Biochemist: A lone tryptophan sits among histidines and phenylalanines on a sheet of our target, adenosylmethionine decarboxylase from a Candidatus Woesearchaeota archaeon.

The target sequence is MEGSHLVGYIQVGKGVDLSSVGAVRSMGKSVCGEAGFRVVSEHHYKFSKPDGITFCFILAESHMVVHTWPEERKLFFDVFSCHRRINSKKMLLILSRNFGGSVKKAAGMRY

The starting design, a 77-residue minibinder, is SEADVVRRVVANQERMARELVDARRARSRVRQLRPGRYQLVIEAGGYELRVSFVIRNDRLVAPTIGPPRPSPRARRR

Predicted starting complex, target first:
């Protein structure tokens, strides 16, 4: 069994719109494109009180899920890939660049 | 076997949970919701994490981990 799982938090900069489904979708698709993942389908749910989005990008035998807290300018990412290896350092850079923020905590493992 | 895969997923997710919340120890329980579909609840460092995963043909499919949330037990002080 092969696969990599990477999760963590990003603190985003001012001006990053974590309450817009379209903005989160756009940033997430950019991450997937830069990381070389092909998006097969997408699902989301937008919360209120407090505001936030859970956005799920389905990849072939892989996924990326993002949970946002606009009021805290924070998001939680959950990336699972069936590729034999994710370069965690590279992936974290791709995530921080495309979401306009910095990774504050991350954890990863290989299966 | 499916059981072997489940045990490996539980161990790996406990380790990841400990790292996420800076805890030395974690406790968890796993529950089969339906054939091949599992829910794992992990408690570590005063936090609760929930993991959903599927096993198909003895392979791990689509594991997801929800963000850490304060554990109900941690709030009983």
């Amino acid at each position: 069994m092969e696969g990599s799982h990477l999760v963590g938090y990003i603190q985003v900069g001012k001006g990053v719109d974590l309450s817009s489904v379209g903005a989160v979708r756009s940033m997430g698709k950019s991450v997937c494109g830069e990381a070389g993942f092909r998006v097969v389908s997408e699902h989301h749910y937008k919360f209120s009180k407090p505001d936030g989005i859970t956005f799920c990008f389905i990849l072939a035998e892989s996924h990326m899920v993002v949970h946002t807290w606009p009021e805290e300018r924070k998001l939680f990412f959950d990336v699972f890939s069936c590729h034999r290896r994710i370069n965690s350092k590279k992936m974290l850079l791709i995530l921080s660049r495309n979401f306009g923020g910095s990774v504050k905590k991350a954890a990863g493992m290989r299966y | 076997s499916e059981a072997d895969v489940v045990r490996r997923v539980v161990a790996n997710q406990e380790r990841m949970a400990r790292e996420l919340v800076d805890a030395r120890r974690a406790r968890s329980r796993v529950r089969q919701l339906r054939p091949g579909r599992y829910q794992l609840v992990i408690e570590a460092g005063g936090y609760e994490l929930r993991v959903s995963f599927v096993i198909r043909n003895d392979r791990l499919v689509a594991p997801t981990i929800g963000p850490p949330r304060p554990s109900p037990r941690a709030r009983r002080r």

How do they meet?

Structural biologist: The binder lays its first helix, its fourth strand and the following loop against that sheet. All structures and effects on binding here are computed, and none is measured. Each step mutates the best design so far, which we call the template. Target residues are identified as such, and all others are the binder's.

Biochemist: We begin with L20→V and P67→D. Helix residue L20 rests on target V7, F76 and A107, and loop residue P67 on target H67, W69 and F76. Is the pair tolerated without loss of predicted affinity?

Structural biologist: No, predicted affinity falls sharply, and no reliable pose emerges. Aspartate may suit that aromatic patch poorly, and valine shortens a hydrophobic contact, so either could be responsible.

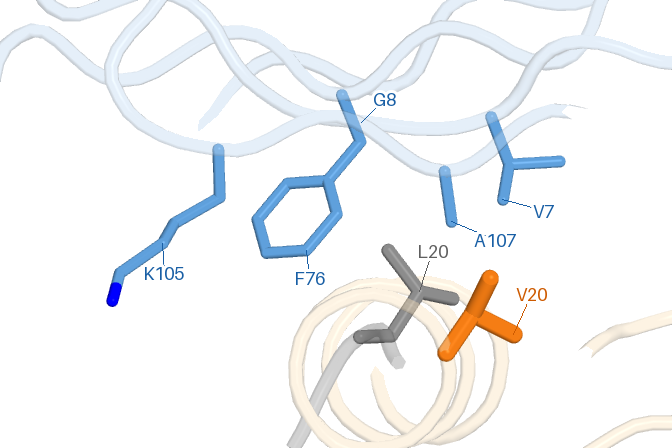
L20→V near target V7, F76 and A107, with the old side chain gray, the new one orange and target residues blue. Here and below, any dashes link polar atoms that lie close in one sampled model; the discussion ignores those that don't recur across predictions.

Biochemist: Next come P67→S, at the same patch, and Q13→H, where the helix glutamine hydrogen-bonds to target H5 and Y111. Is this variant a poorer binder?

Structural biologist: Yes, it is predicted to be far poorer, with uncertain placement. Histidine may not reproduce glutamine's bonding geometry, while serine lacks proline's nonpolar ring.

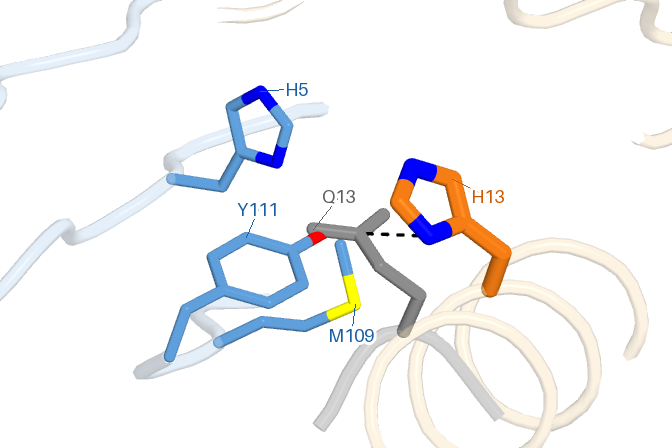
Q13→H beside target H5, M109 and Y111.

Biochemist: Q13→Y changes that glutamine again, now with P63→Y. Strand residue P63 contacts target H5 and F80, and its backbone hydrogen-bonds to target H63. Which ranks higher, variant or template?

Structural biologist: The template is predicted to bind more strongly. The variant has no dependable pose, so crowding by the large rings is only a guess.

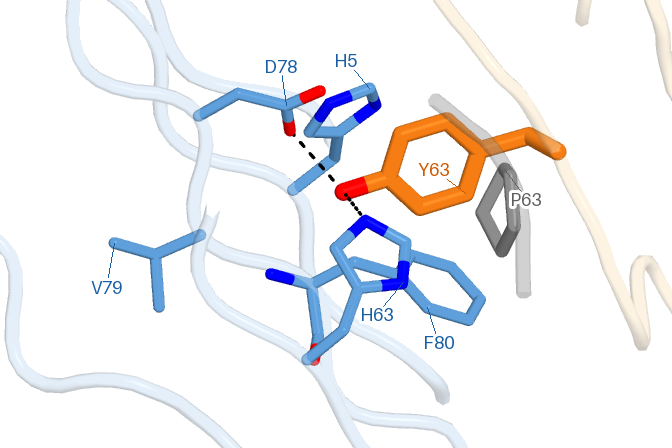
P63→Y beside target H5, H63 and F80.

Biochemist: V9→I alters a helix residue that grazes target Y111, and P67→G removes the ring lying against target W69. Do they improve complementarity?

Structural biologist: No, computed binding worsens greatly, and the contacts cannot be assigned. Glycine probably gives up packing and loosens the loop, though the isoleucine's effect is not separated out.

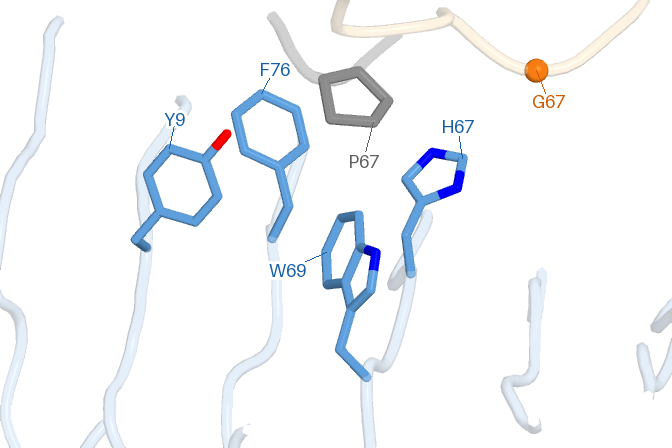
P67→G, overlaid on the earlier design's pose, with target H67, W69 and F76.

Biochemist: Q13→F and P67→L put large hydrophobic groups at the hydrogen-bonding site and the aromatic patch. Are they tolerated?

Structural biologist: No, much of the predicted affinity is lost, with no trustworthy pose. Phenylalanine cannot make glutamine's side-chain hydrogen bonds, and leucine may not preserve the loop's shape. The starting design remains the template.

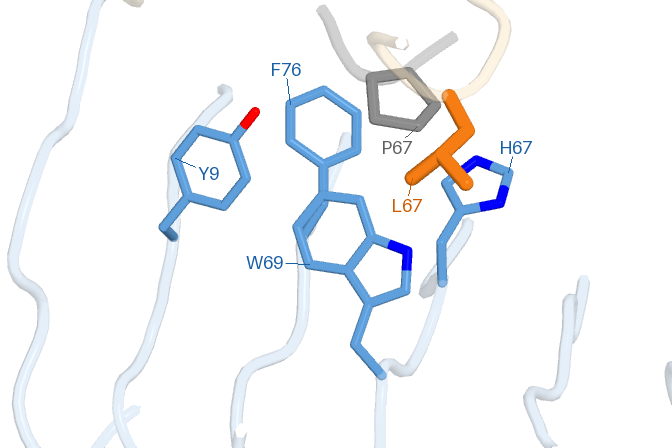
P67→L beside target Y9, H67, W69 and F76.

Biochemist: Now take T64→H and I65→M in the strand. T64 touches target H63, while I65 contacts target V7, F76 and D78, with a backbone hydrogen bond to that aspartate. Is this a poorer binder?

Structural biologist: No, it is predicted to be far better and becomes the template. H64 meets target V65 and hydrogen-bonds to target D78. M65 keeps the backbone bond and the contact with target V7. In the helix, M16 gains target G108 and L20 gains target A106. Flexible, unbranched methionine may let the helix settle closer, but this step alone cannot divide the credit.

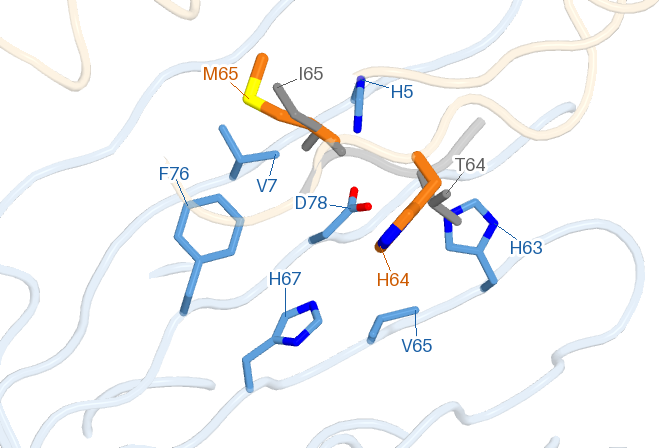
I65→M and T64→H with target V7, H63, V65, F76 and D78.

Biochemist: In the helix, N12 lies against target M109 and Y111, and M16 spans target H5, V7, A107, G108 and M109. How does N12→D with M16→L rank against the new template?

Structural biologist: The template is expected to bind more strongly. D12 keeps both neighbours and H64 adds packing against target D78, but L16 loses target M109. Leucine's shorter reach or aspartate's charge could explain the decline.

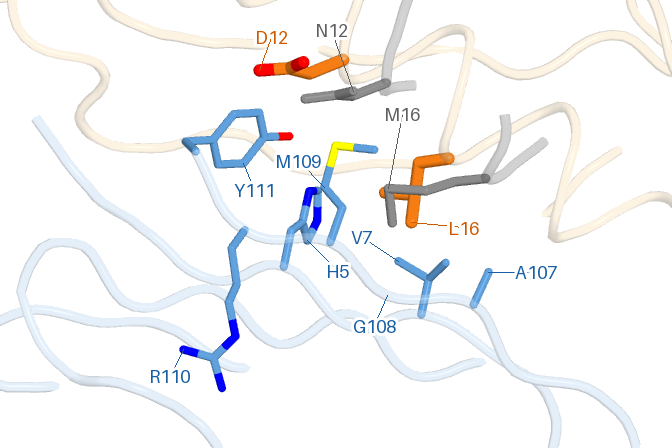
M16→L and N12→D with target H5, V7, M109 and Y111.

Biochemist: Strand residue R59 forms a salt bridge with target E2, and loop residue P68 sits on target Y9 and F76. Do R59→Y and P68→I improve the fit?

Structural biologist: No, modelled binding is far worse, and the binder's position is unresolved. Tyrosine cannot keep the salt bridge, and isoleucine may reshape the loop.

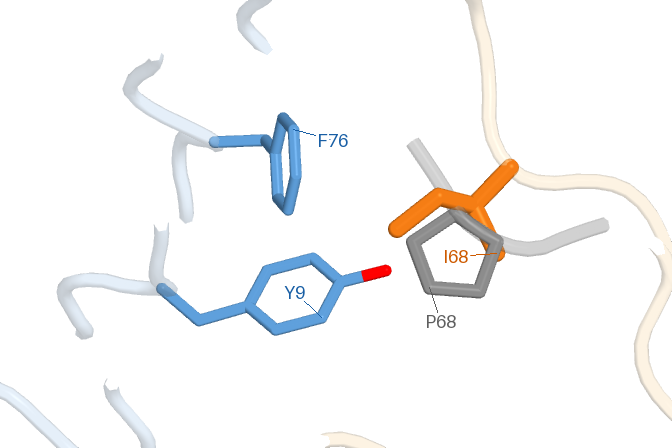
P68→I, overlaid on the earlier design's pose, with target Y9 and F76.

Biochemist: D58→N changes a loop residue with no lasting target contact, and H64→T removes the histidine that meets target V65 and D78. Is that tolerated?

Structural biologist: Yes, predicted affinity is about unchanged, and the template stays. N58 still has no steady partner, T64 only brushes target H5, H63 and D78, and L20 loses target A106. Since threonine is the original residue, I65→M probably supplies most of the earlier gain, provided D58→N is neutral.

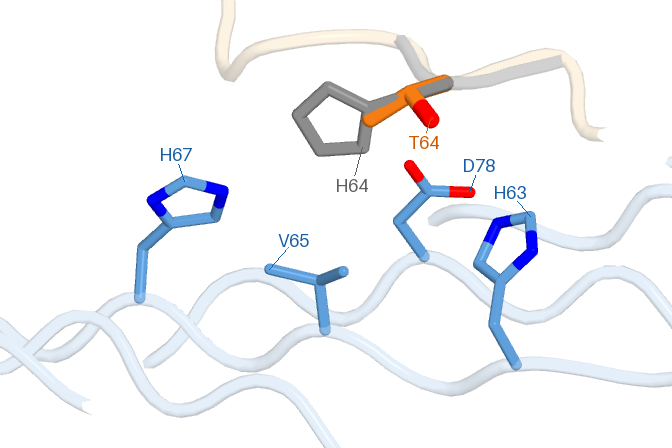
H64→T beside target H63, V65, H67 and D78.

Biochemist: In this template's helix, V9 leans on target Y111 and E19 on target A107. Do V9→M and E19→Q make a poorer binder?

Structural biologist: Yes, a far poorer one in the prediction. Both new residues keep those partners, so the contacts do not explain the drop.

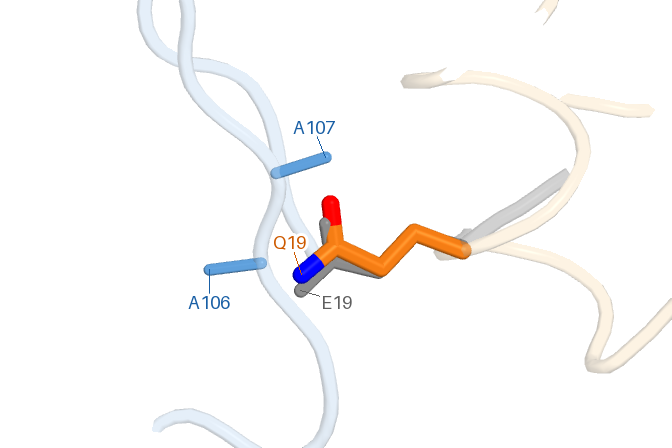
E19→Q beside target A106 and A107.

Biochemist: Q13→I replaces the partner of target H5 and Y111, while P67→F offers the aromatic patch another aromatic ring. How do variant and template rank?

Structural biologist: The template is predicted to be much stronger, and the variant finds no convincing pose. Isoleucine lacks the polar amide, and phenylalanine may be too bulky for proline's place.

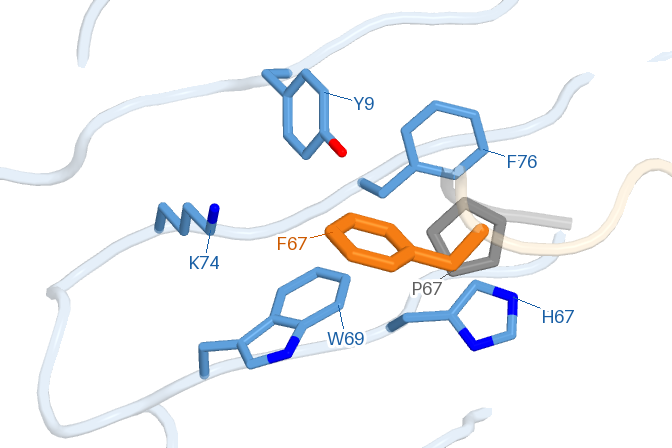
P67→F, overlaid on the earlier design's pose, with target H67, W69 and F76.

Biochemist: Helix residue R8 skims target Y111, and L20 now contacts target V7, F76, K105, A106 and A107. Do R8→M and L20→W improve complementarity?

Structural biologist: No, predicted binding worsens sharply. M8 and H64 gain packing against target Y111 and D78, respectively. W20 reaches target G8 but loses target A106 and A107, and P68 parts from target Y9. The large indole may disturb its neighbours, although M8 could contribute.

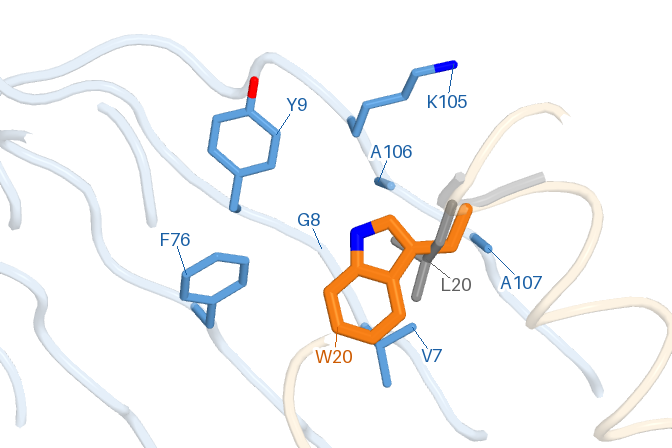
L20→W among target V7, G8, Y9, F76 and K105.

Biochemist: L20→V shrinks that same leucine, paired with A62→I at a strand position that just reaches target H63. Is the combination tolerated?

Structural biologist: No, computed affinity drops steeply. V20 trades all the leucine's partners for target Y9, while I62 only grazes target H63 and F80. Valine seems not to fill the leucine's place, though it is not tested alone.

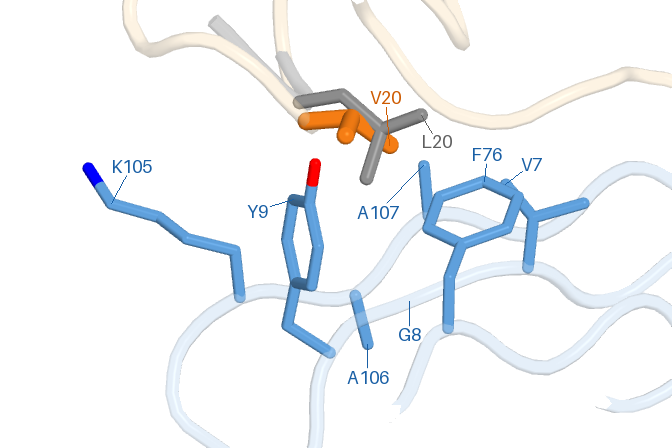
L20→V among target V7, Y9, F76, K105 and A107.

Biochemist: Q13→G removes the side chain bonded to target H5 and Y111, and L20→Q puts an amide beside target V7 and F76. Is this a poorer binder?

Structural biologist: Yes, it is modelled as far poorer, without a credible pose. Glycine may destabilize the helix as well as forfeit those bonds, and glutamine is probably costly to bury against nonpolar groups.

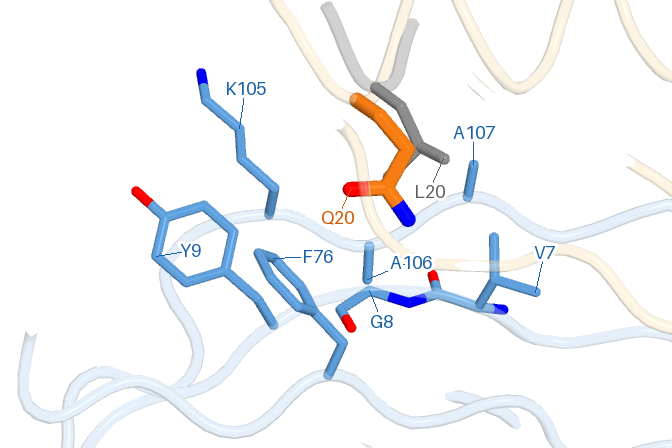
L20→Q among target V7, F76, K105 and A107.

Biochemist: Helix residue R15 touches target M109, and P63 still sits on target H5 and F80. Rank R15→Q with P63→V against the template.

Structural biologist: The variant is predicted to be stronger and becomes the template. Both residues keep their contacts, including the backbone bond from position 63 to target H63. H64 adds packing against target D78, and L20 loses target A106. Valine generally suits a strand better than proline, which may help, but the contacts change little and Q15 may share the credit.

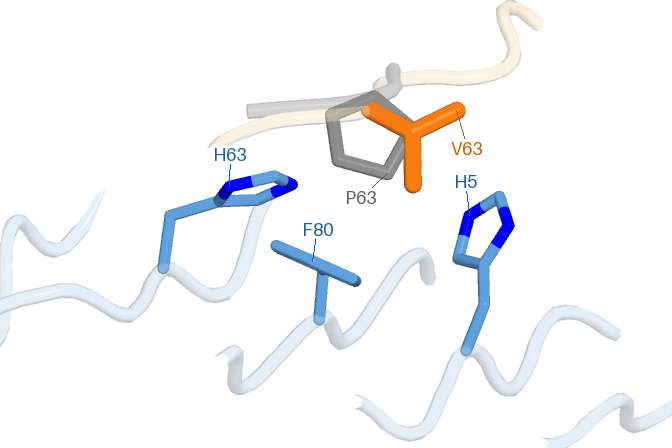
P63→V beside target H5, H63 and F80.

Biochemist: N12→M changes the neighbour of target M109 and Y111, and P67→Q that of target H67, W69 and F76. Does the fit improve?

Structural biologist: No, predicted binding is much worse. M12 keeps its partners, but Q67 loses target H67. Elsewhere R8 gains target M1, and V9 loses target Y111. Every replacement of P67 so far accompanies a large loss, suggesting that its compact, rigid ring matters, though each has a companion mutation.

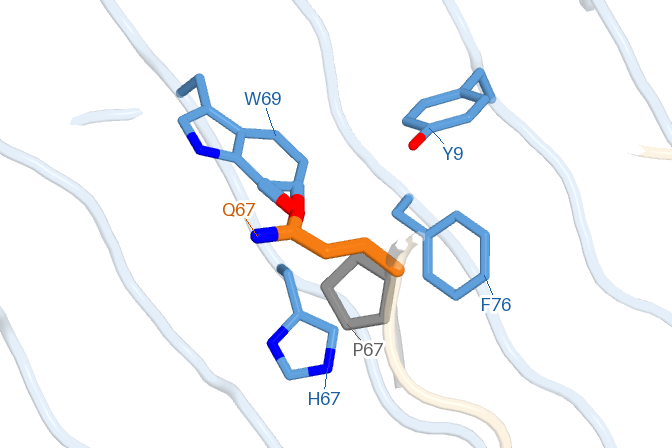
P67→Q beside target Y9, H67, W69 and F76.

Biochemist: E19 now only brushes target K105 and A107, while L20 rests on target V7, F76 and K105. Are E19→R and L20→I tolerated?

Structural biologist: Yes, expected affinity is about the same, so the template is kept. R19 lies against target A107, and I20 exchanges target F76 for target A106 and A107. Isoleucine plausibly serves because it matches leucine's size and hydrophobicity.

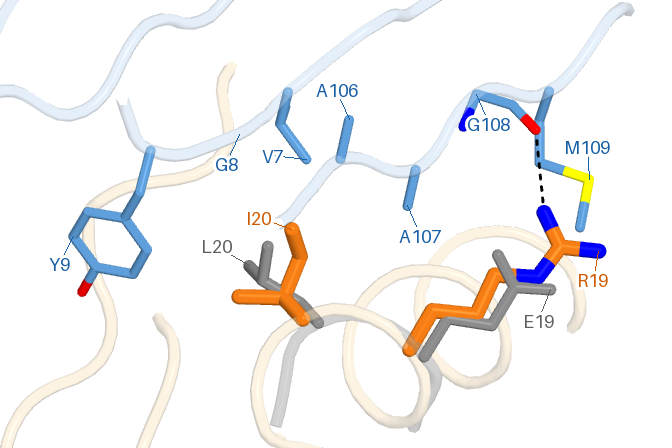
L20→I and E19→R with target V7, A106 and A107.

Biochemist: Consider Q13→R and H64→L. The glutamine bonds to target H5 and Y111, and the histidine contacts target V65 and bonds to target D78. Is this a poorer binder?

Structural biologist: Yes, far poorer by prediction. R13 still bonds to both partners and packs against them, but V9 loses target Y111 and Q15 loses target M109. L64 contacts target H63 and V65, without the hydrogen bond. Since threonine is tolerated there, that bond alone is an unlikely cause. Arginine may displace the helix, or leucine may sit badly near the carboxylate.

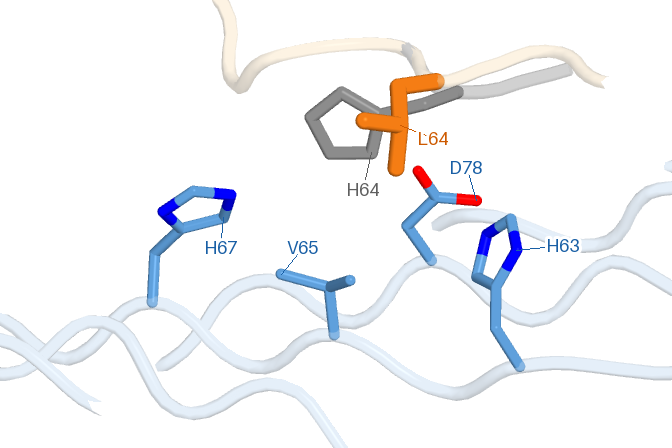
H64→L beside target H63, V65, H67 and D78.

Biochemist: L20→V shortens the contact with target V7, F76 and K105, and L60→Y enlarges a strand residue lying on target F80 and Y111. Which ranks higher, variant or template?

Structural biologist: The template is predicted to bind far more strongly. Y60 keeps its neighbours, but V20 again contacts only target Y9. V9 loses target Y111, and V63 loses its backbone bond to target H63. Either mutation might shift how the binder sits.

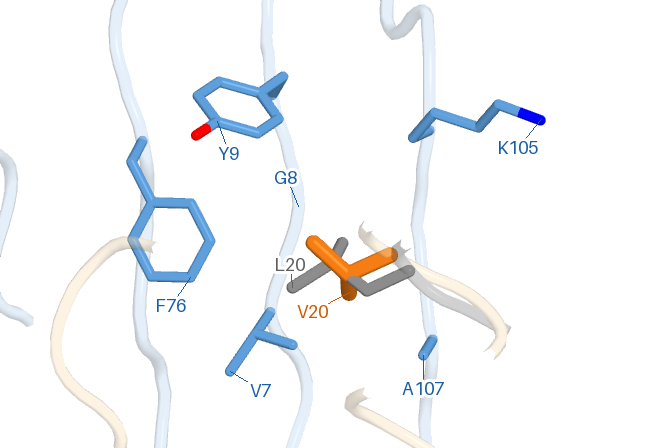
L20→V with target V7, Y9, F76 and K105.

Biochemist: Which design is best overall?

Structural biologist: The one carrying R15→Q, P63→V, T64→H and I65→M. It is predicted to bind far better than the start, with a confidently modelled interface.

Its sequence is SEADVVRRVVANQEQMARELVDARRARSRVRQLRPGRYQLVIEAGGYELRVSFVIRNDRLVAVHMGPPRPSPRARRR

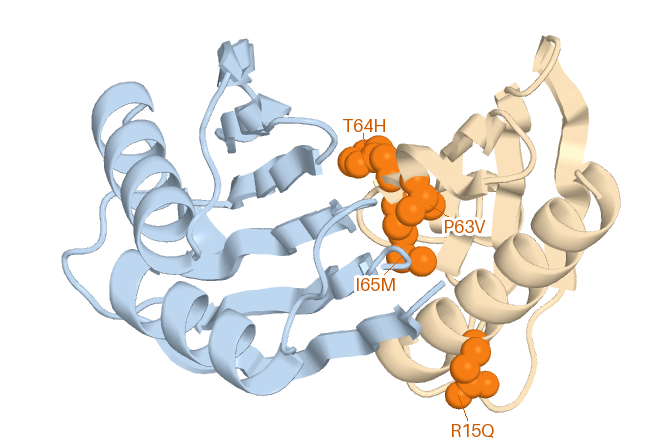
The whole final complex, with the target pale blue, the binder pale orange and side chains that differ from the start as orange spheres.

Biochemist: So what does this target want from a binder?

Structural biologist: The predictions favor moderately sized nonpolar side chains across the sheet, supported by well-placed polar groups. On the helix, that means methionine at 16 reaching from target V7 to target M109, and leucine or isoleucine at 20. Q13 hydrogen-bonds to target H5 and Y111, and nearby D22, never varied, forms a salt bridge with target K105.

On the strand, they favor V63, in combination with Q15, and M65, with backbone bonds to target H63 and D78. L60 covers target F80 and Y111, while position 64 accepts histidine or threonine. In the loop, they favor keeping P67 and P68 against target Y9, H67, W69 and F76.

They disfavor replacing Q13 or either of those prolines, and putting valine, tryptophan or glutamine at 20. Because the mutations come in pairs, these preferences are inferences, best supported where the pattern repeats, at binder positions 13, 20 and 67.